A tyrosine on one strand of the competence protein ComGD, from Lentilactobacillus farraginis, marks this site, with arginines on a neighbouring strand and a glycine-rich loop nearby. The binder is a nanobody, numbered sequentially along its chain rather than by an antibody scheme. Every structure and outcome here is a computed prediction, with no affinity measurement behind it.

Target sequence: MLFLMAYLFLEGITFDWHAQTVAQTQLNILKNQPNKLKRICDKQTYNQIRKARQIKLSFTTDNQGGSGIAYYPAKINHSKYYGITLKINSEIPTKFTLVRIRYFGKH

Starting nanobody: EVQLVESGGGLVQAGGSLRLFCAASGFTLNNGPVAWLRQAPGKRREWVALIINEDLADYADSVKDRFTISRDNAKNTVSLQMNSLKPEDTAIYFCARRIGRGFRLWGQGTQVTVSS

Here is the predicted structure of the unmutated complex.
């Protein structure tokens, strides 16, 4: 019981931590590449990222995606919620590409 | 014992509507995230919708503007209103909820079949 549960916790936490690190790194690069940033953002998110002096991305849950996609609700600069989509390029070793950021709207 | 139970699935004609429910027992959903995912025969499970709180939700592009996720904390449920259904929406639908340190709790699923 405890072995399997502890193993799954550690594997899940490492996966999510790695995803957050890659997303943060790729976003830092894309912030200074406006044409590429436009391709992955809605307009509101693009404007918010471009006007910010720094970007700090914080995932607020574990992975909510499936089937080759990792998805995370996240805050940018401790403000508002954004949906972060990562393509899972490889599972061993785990590799991600940030492919979409969009603002959570009220419904 | 903690559980999620999906319900509301069935057979519907294309263009029709269904409402799915995800009921939690043994714990309180509160404002924690709840996701809907689906799995069609022979395919991998795919993400459909996520609600973070009563006001904030997001959807896969394939269902955006047709599906609406909502939460009723008084009933300890999350629902998925599915409108303008298409045959490609045919799948087993699952709700999922994180119940602690990285564990996701899954329901058994409810079948949705959309015929043309």
């Amino acid at each position: 019981m405890l072995f399997l549960m502890a193993y799954l916790f550690l594997e899940g936490i490492t996966f999510d931590w790695h995803a957050q690190t890659v997303a943060q790194t790729q976003l830092n690069i894309l912030k200074n590449q406006p044409n590429k940033l436009k391709r992955i953002c809605d307009k509101q998110t693009y404007n918010q990222i471009r006007k910010a002096r720094q970007i700090k991305l914080s995932f607020t849950t574990d992975n909510q995606g499936g089937s080759g996609i990792a998805y995370y609700p996240a805050k940018i600069n401790h403000s508002k919620y954004y949906g972060i989509t990562l393509k899972i390029n490889s599972e061993i070793p785990t590799k991600f590409t940030l492919v979409r950021i969009r603002y959570f709207g009220k419904h | 014992e903690v559980q999620l139970v999906e319900s509301g699935g069935g057979l519907v004609q294309a263009g029709g509507s269904l409402r799915l429910f995800c009921a939690a027992s043994g714990f309180t959903l509160n404002n924690g995230p709840v996701a809907w995912l689906r799995q069609a025969p022979g395919k991998r499970r795919e993400w459909v919708a996520l609600i973070i709180n009563e006001d904030l939700a997001d959807y896969a592009d394939s269902v955006k503007d047709r599906f609406t996720i909502s939460r009723d904390n008084a009933k300890n449920t999350v629902s998925l209103q599915m409108n303008s259904l298409k045959p490609e929406d045919t799948a087993i639908y699952f709700c999922a909820r994180r119940i602690g340190r990285g564990f996701r709790l899954w329901g058994q699923g409810t079948q949705v079949t959309v015929s043309s």

In the starting model, the nanobody's CDR2 covers target Tyr71, Pro73, Tyr81 and Phe104, while its framework and CDR3 meet the target loop from Asp62 to Ser67. Each trial mutates the working design, the best so far, and is compared with it.

## Trial 1: Asp55 and Gly102

Problem: Does D55A+G102D disrupt the binder's association with the target?

Solution: Yes, predicted association is disrupted. Binder Asp55 in CDR2 only grazes the target's tail, and Gly102 in CDR3 grazes target Phe9 and Asp62. The variant has no reliable pose, so the cause is uncertain, though a new acid near Asp62 could be repelled. The starting design stays.

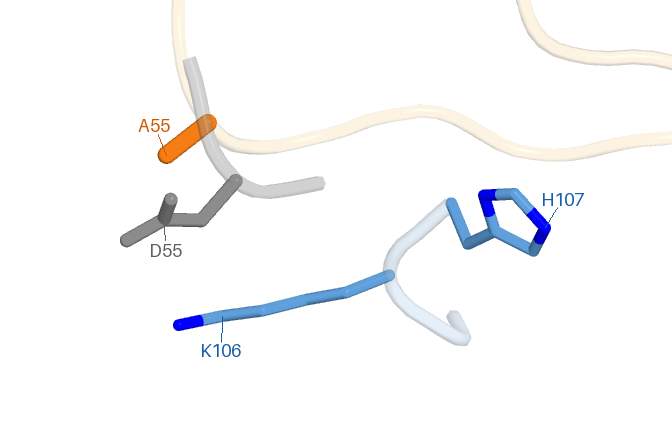
D55A near target Lys106 and His107, with the old side chain gray, the new one orange and target residues blue. The close-ups each come from a single predicted structure, whose polar contacts are dashed; the text counts only contacts that most of the models share.

## Trial 2: Leu50 and Arg101

Problem: What is the consequence of L50P+R101P for target engagement?

Solution: Engagement is predicted to be stronger. In CDR2, Pro50 keeps the leucine's packing against target Gln64 and Tyr71 but lets go of Pro73. In CDR3, Pro101 rests on target Phe9 as the arginine did. Binder Trp47 gains target Ile69, while binder Arg104 loses a hydrogen bond to target Gln64. Proline may help by stiffening the backbone, but neither mutation can be credited alone. Both are kept.

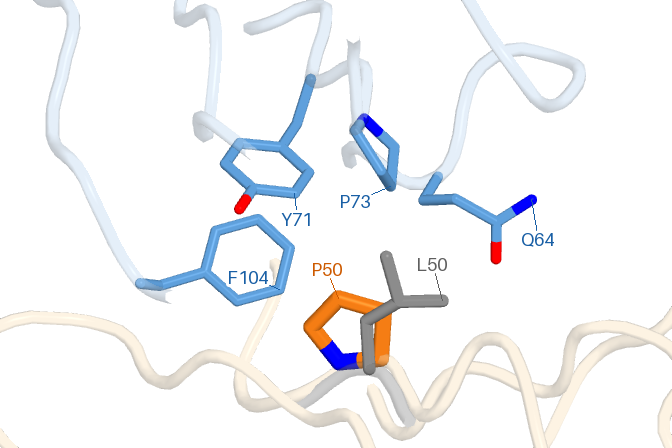
L50P beside target Gln64, Tyr71, Pro73 and Phe104.

## Trial 3: Ala57 and Tyr59

Problem: Does A57R+Y59H confer improved recognition of the target?

Solution: No, modelled recognition worsens. CDR2 position 57 only brushes target Phe104 either way. Binder Tyr59 makes a backbone hydrogen bond to target Arg102, whereas His59 bonds to both that arginine and target Arg100. Elsewhere the packing shifts, loosening at target Thr61 and Ser67. Adding an arginine near a basic patch may be unfavorable. Neither mutation is kept.

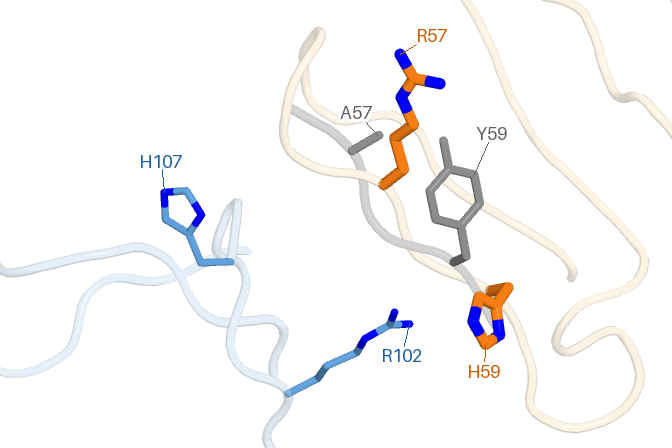
Y59H and A57R with target Arg102 and His107.

## Trial 4: Asp58 and Gly102

Problem: Is D58M+G102T a good idea or a bad idea for binding?

Solution: A bad idea: predicted binding drops sharply. Binder Asp58 in CDR2 hydrogen-bonds to target Tyr71, forms a salt bridge with target Arg102 and packs against target Phe104. Methionine cannot replace those polar links. Threonine also adds bulk where binder Gly102 skims target Leu8 and Gly12. No trustworthy pose emerges, and either mutation could be responsible. Both are dropped.

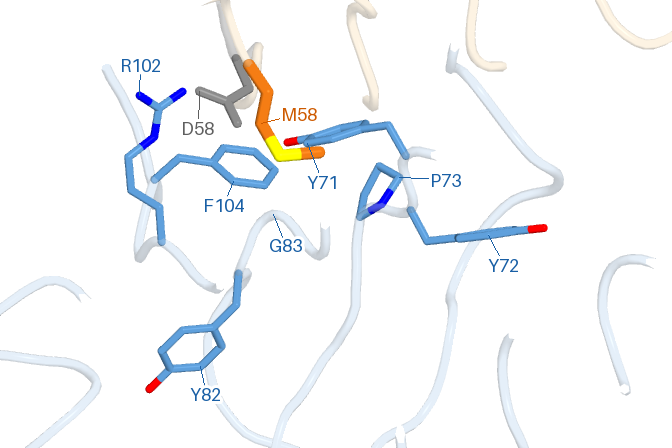
D58M laid onto the earlier design's pose, among target Tyr71, Pro73, Arg102 and Phe104.

## Trial 5: Ala35

Problem: Does A35P give better affinity than the working design has?

Solution: No, computed affinity is poorer. Binder Ala35, at the end of CDR1, scarcely reaches target Gln64, and proline packs against it. Binder Arg98 gains a salt bridge to target Asp62, but binder Arg44, Trp47 and Pro50 lose packing on target Ser67, Gly65 and Gln64 respectively. The rigid ring may disturb how this loop is seated. Alanine stays.

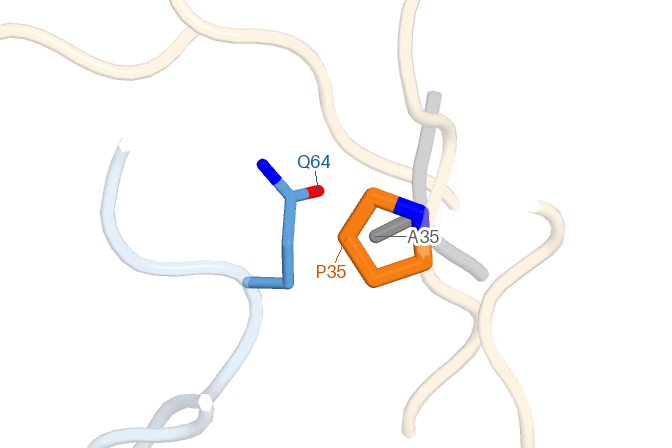
A35P next to target Gln64.

## Trial 6: Phe103

Problem: Does F103K leave binding intact?

Solution: Yes, and it is predicted to improve it. Binder Phe103 in CDR3 leans on target Leu8, while lysine finds no lasting partner. Some packing on target Ile69, Tyr71 and Tyr81 also disappears, so the contacts do not explain the gain. Lysine may simply suit an exposed position better. It joins the working design.

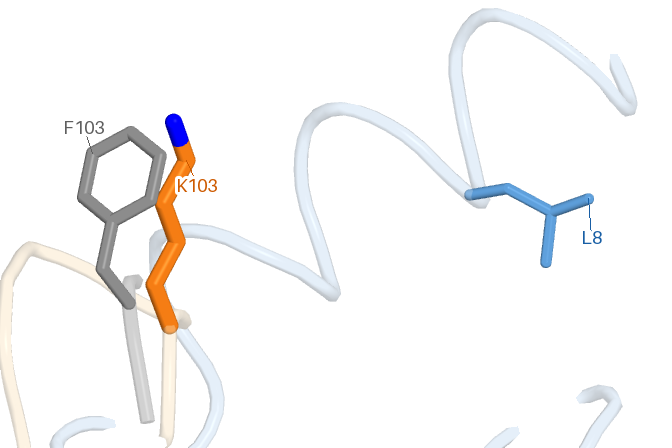
F103K with target Leu8.

## Trial 7: Pro33

Problem: Does P33A disrupt association with the target?

Solution: No, association is promoted in the prediction. Alanine at this CDR1 position packs against target Thr61 just as proline does. Binder Lys64 also no longer sits close to the like-charged target Arg102. The smaller, less constrained residue may let the nanobody settle with less repulsion. Ala33 is carried forward.

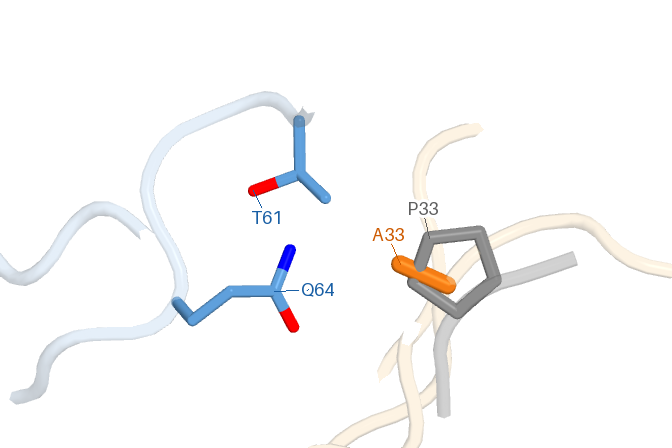
P33A near target Thr61 and Gln64.

## Trial 8: Ala33 and Arg104

Problem: What should A33T+R104Y do to target engagement?

Solution: Predicted engagement is much weaker. Binder Thr33 only grazes target Thr61, where alanine packs. In CDR3, binder Arg104 hydrogen-bonds to the backbone of target Gln64 and Gly65; tyrosine bonds instead to Asp62, Gln64 and the Asn63 backbone. Binder Pro50 loses Gln64. Despite the new bonds, a neutral ring may suit this loop less than a flexible cation, though threonine could share the blame. Neither is kept.

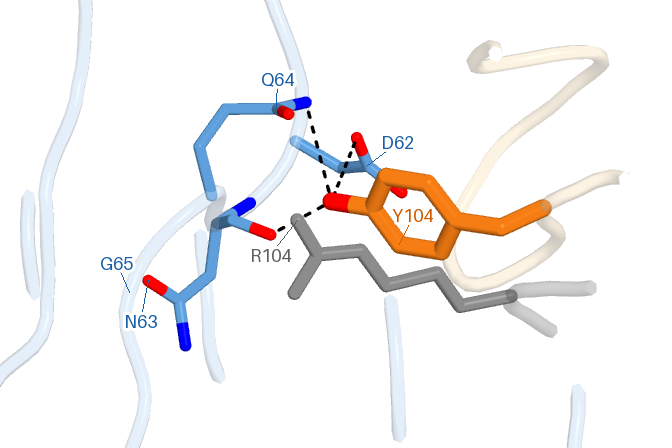
R104Y against target Asp62, Asn63, Gln64 and Gly65.

## Trial 9: Asp55 and Asp58

Problem: Does D55Y+D58W improve recognition of the target?

Solution: No, predicted recognition is far worse. Both CDR2 acids become bulky aromatics. Asp55 merely brushes target Lys106, but Asp58 holds target Tyr71 and Arg102. Losing that carboxylate is the likelier cause, although the pair is not separated and no dependable pose is found. Both aspartates stay.

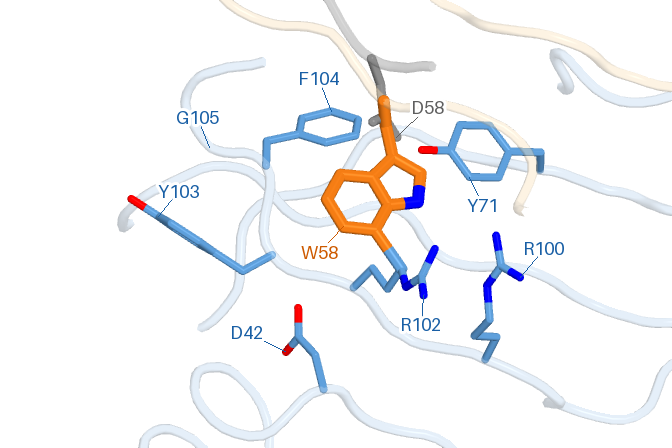
D58W among target Tyr71, Arg100, Arg102 and Phe104.

## Trial 10: Pro101 and Gly102

Problem: P101G+G102L: good or bad for binding?

Solution: Bad; modelled binding falls steeply. In CDR3, Pro101 grazes target Ile13 and its replacement grazes Phe9. Leu102 packs on target Glu11 and Gly12, where glycine hardly touches. Binder Arg98 gains salt bridges to target Asp16 and Asp62, but binder Trp47 loses target Gly65. Moving the flexible glycine may reshape CDR3 at a cost the new contacts cannot repay. The pair is discarded.

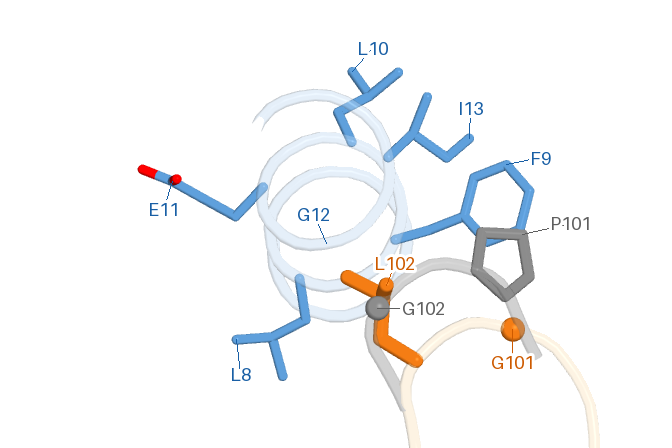
G102L and P101G along target Phe9, Glu11, Gly12 and Ile13.

## Trial 11: Ile52 and Gly100

Problem: Does I52L+G100F offer better affinity than the working design?

Solution: Yes, better affinity is predicted. In CDR2, Ile52 packs on target Thr61, Pro73 and Phe104, and leucine trades Thr61 for Tyr81. Its branch lies farther from the backbone, which may fit this ring-lined patch better. CDR3 position 100 has no stable target contact as glycine or phenylalanine, but an indirect contribution remains possible. Both are adopted.

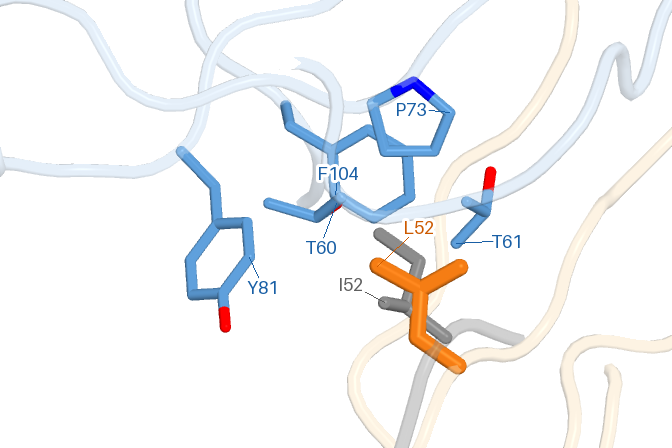
I52L with target Thr61, Pro73, Tyr81 and Phe104.

## Trial 12: Ala35 and Arg104

Problem: Does binding survive A35R+R104E intact?

Solution: No, it is severely impaired in the prediction. Binder Arg35 packs on target Gln64, which alanine only brushes, and bonds to the Gln64 and Gly65 backbone. However, binder Glu104 gives up the arginine's bonds to the Asn63 and Gly65 backbone and sits near the like-charged target Asp62. Binder Asp58 also loses target Gly105. An arginine at 35 apparently cannot offset the charge reversal, and may itself crowd the loop. Neither is kept.

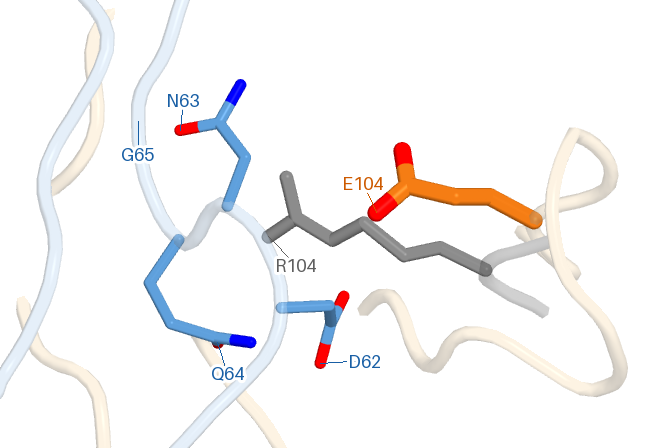
R104E beside target Asp62, Asn63, Gln64 and Gly65.

## Trial 13: Pro50 and Ala57

Problem: Does P50F+A57H disrupt association with the target?

Solution: Yes, computed association is heavily disrupted. Binder Phe50 keeps proline's contacts with target Gln64, Tyr71 and Phe104 and adds Pro73. Binder His57 reaches target His107, whereas alanine only skims Phe104 and Gly105. Yet binder Leu52 loses its packing on target Pro73, Tyr81 and Phe104, suggesting that the added bulk displaces it. The working design stands.

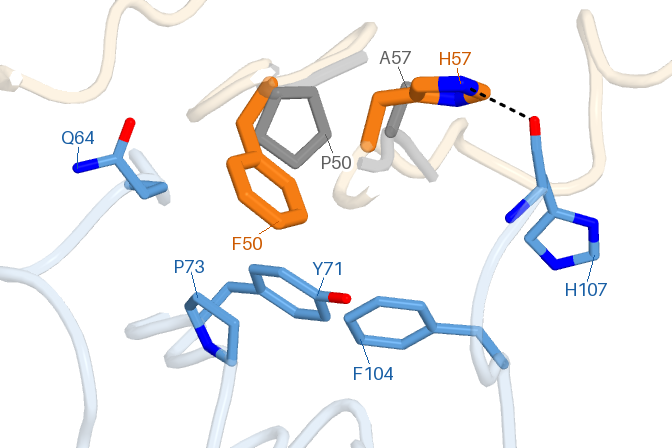
P50F and A57H with target Gln64, Tyr71, Pro73, Phe104 and His107.

## Trial 14: Ala33 and Pro101

Problem: How does A33P+P101R affect target engagement?

Solution: Engagement is expected to be far weaker. Both mutations restore starting residues. Binder Pro33 still packs on target Thr61, and position 101 shifts from grazing target Ile13 to grazing Trp17. Binder Lys64 again approaches target Arg102, while packing by binder Asp58 on target Gly105 and binder Arg104 on target Gln64 is lost. Trial 7 makes Pro33 a plausible culprit. Both reversions are dropped.

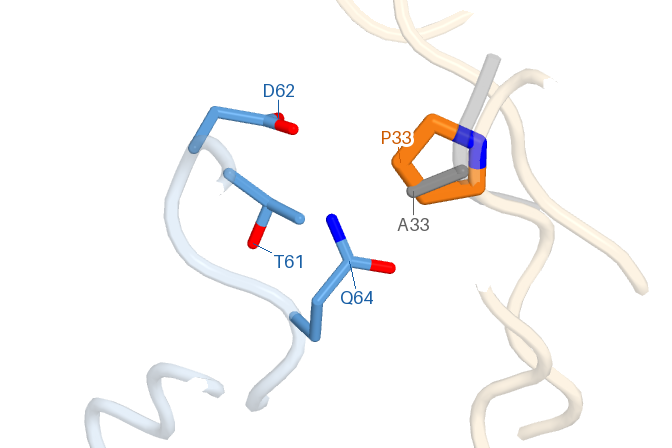
A33P near target Thr61, Asp62 and Gln64.

## Trial 15: Asn53 and Pro101

Problem: Does N53P+P101R confer improved recognition?

Solution: No, predicted recognition is about the same. CDR2 position 53 has no persistent target contact before or after. Binder Arg101 packs on target Ile13, which proline only grazes, and binder Glu54 and Arg104 gain hydrogen bonds to target Tyr81 and the Gln64 backbone. Arginine seems tolerable at 101, pointing further to Pro33 in trial 14. The working design is unchanged.

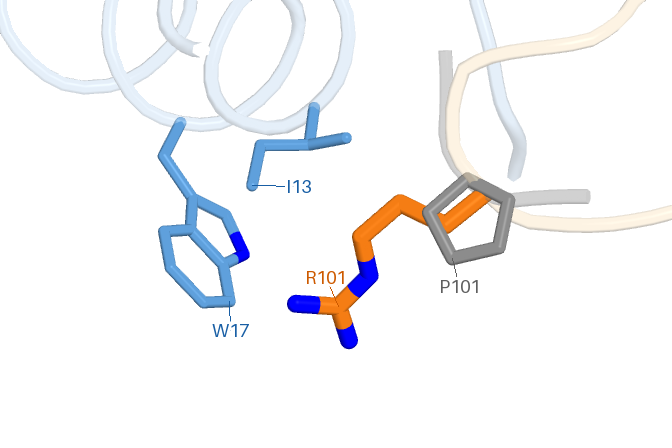
P101R with target Ile13 and Trp17.

## Trial 16: Gly102

Problem: Is G102M a good or a bad idea for binding?

Solution: A bad one, with a large predicted drop. Methionine packs on target Ile13, which binder Gly102 only skims, but binder Asp58 loses its packing and backbone hydrogen bond at target Gly105, and binder Lys64 nears target Arg102. Aspartate, threonine and leucine here also belonged to poorer variants, so CDR3 may need glycine's small size or backbone freedom. Glycine stays.

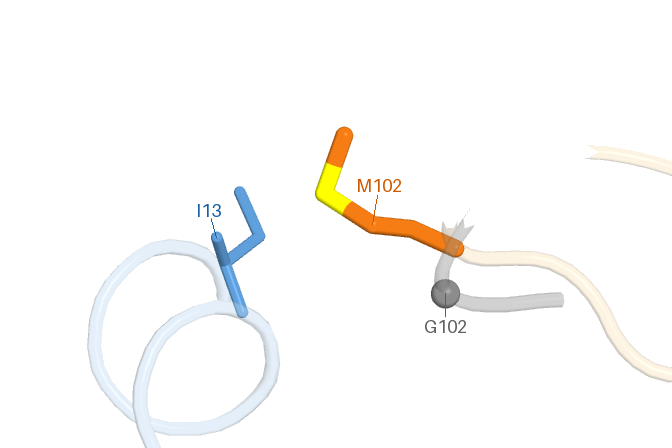
G102M beside target Ile13, with the old binder laid onto the new pose.

## Trial 17: Leu56 and Tyr59

Problem: Does L56I+Y59R give better affinity than the working design has?

Solution: No, predicted affinity is far poorer. In CDR2, Leu56 packs on target Tyr81 and Phe104, and the Tyr59 backbone bonds to target Arg102. Isoleucine could fit the rings less well, and arginine could repel the basic strand, but without a credible pose both are conjectures. Neither is kept.

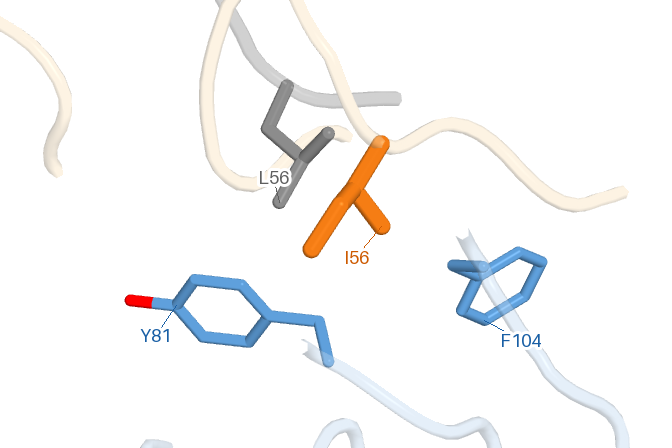
L56I with target Tyr81 and Phe104.

## What the target wants

The best design comes from trial 11 and carries P33A+L50P+I52L+G100F+R101P+F103K. It is predicted to bind far better than the starting nanobody, with a confidently modelled interface.

Final sequence: EVQLVESGGGLVQAGGSLRLFCAASGFTLNNGAVAWLRQAPGKRREWVAPILNEDLADYADSVKDRFTISRDNAKNTVSLQMNSLKPEDTAIYFCARRIFPGKRLWGQGTQVTVSS

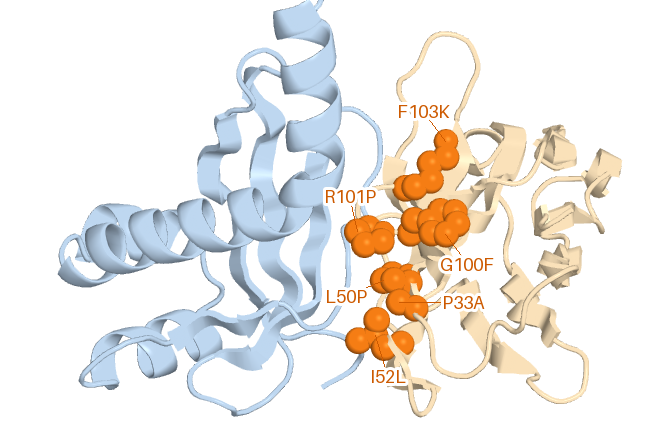
The whole final complex, with the target pale blue, the binder pale orange and the side chains that differ from the start as orange spheres.

The predictions favor acids facing the target's basic strand. Binder Asp58 links target Tyr71, Arg102 and Gly105, and binder Asp61 pairs with target Arg100. Beside them, they favor moderately sized nonpolar side chains at binder 50, 52 and 56, here proline and leucines, covering target Tyr71, Pro73, Tyr81 and Phe104.

Along the glycine-rich target loop, binder Arg104 supplies hydrogen bonds to the Asn63 and Gly65 backbone, binder Arg98 rests on Asp62, binder Trp47 covers Gly65 and Tyr71, and binder Arg45 pairs backbones with Ser67. Single mutations support alanine over proline at binder 33 and 35, glycine over methionine at 102, and lysine over phenylalanine at 103.

The predictions disfavor bulk that displaces binder Leu52, a side chain at binder 102, added positive charge near target Arg102, and an acid near target Asp62, though much of that evidence comes from paired mutations.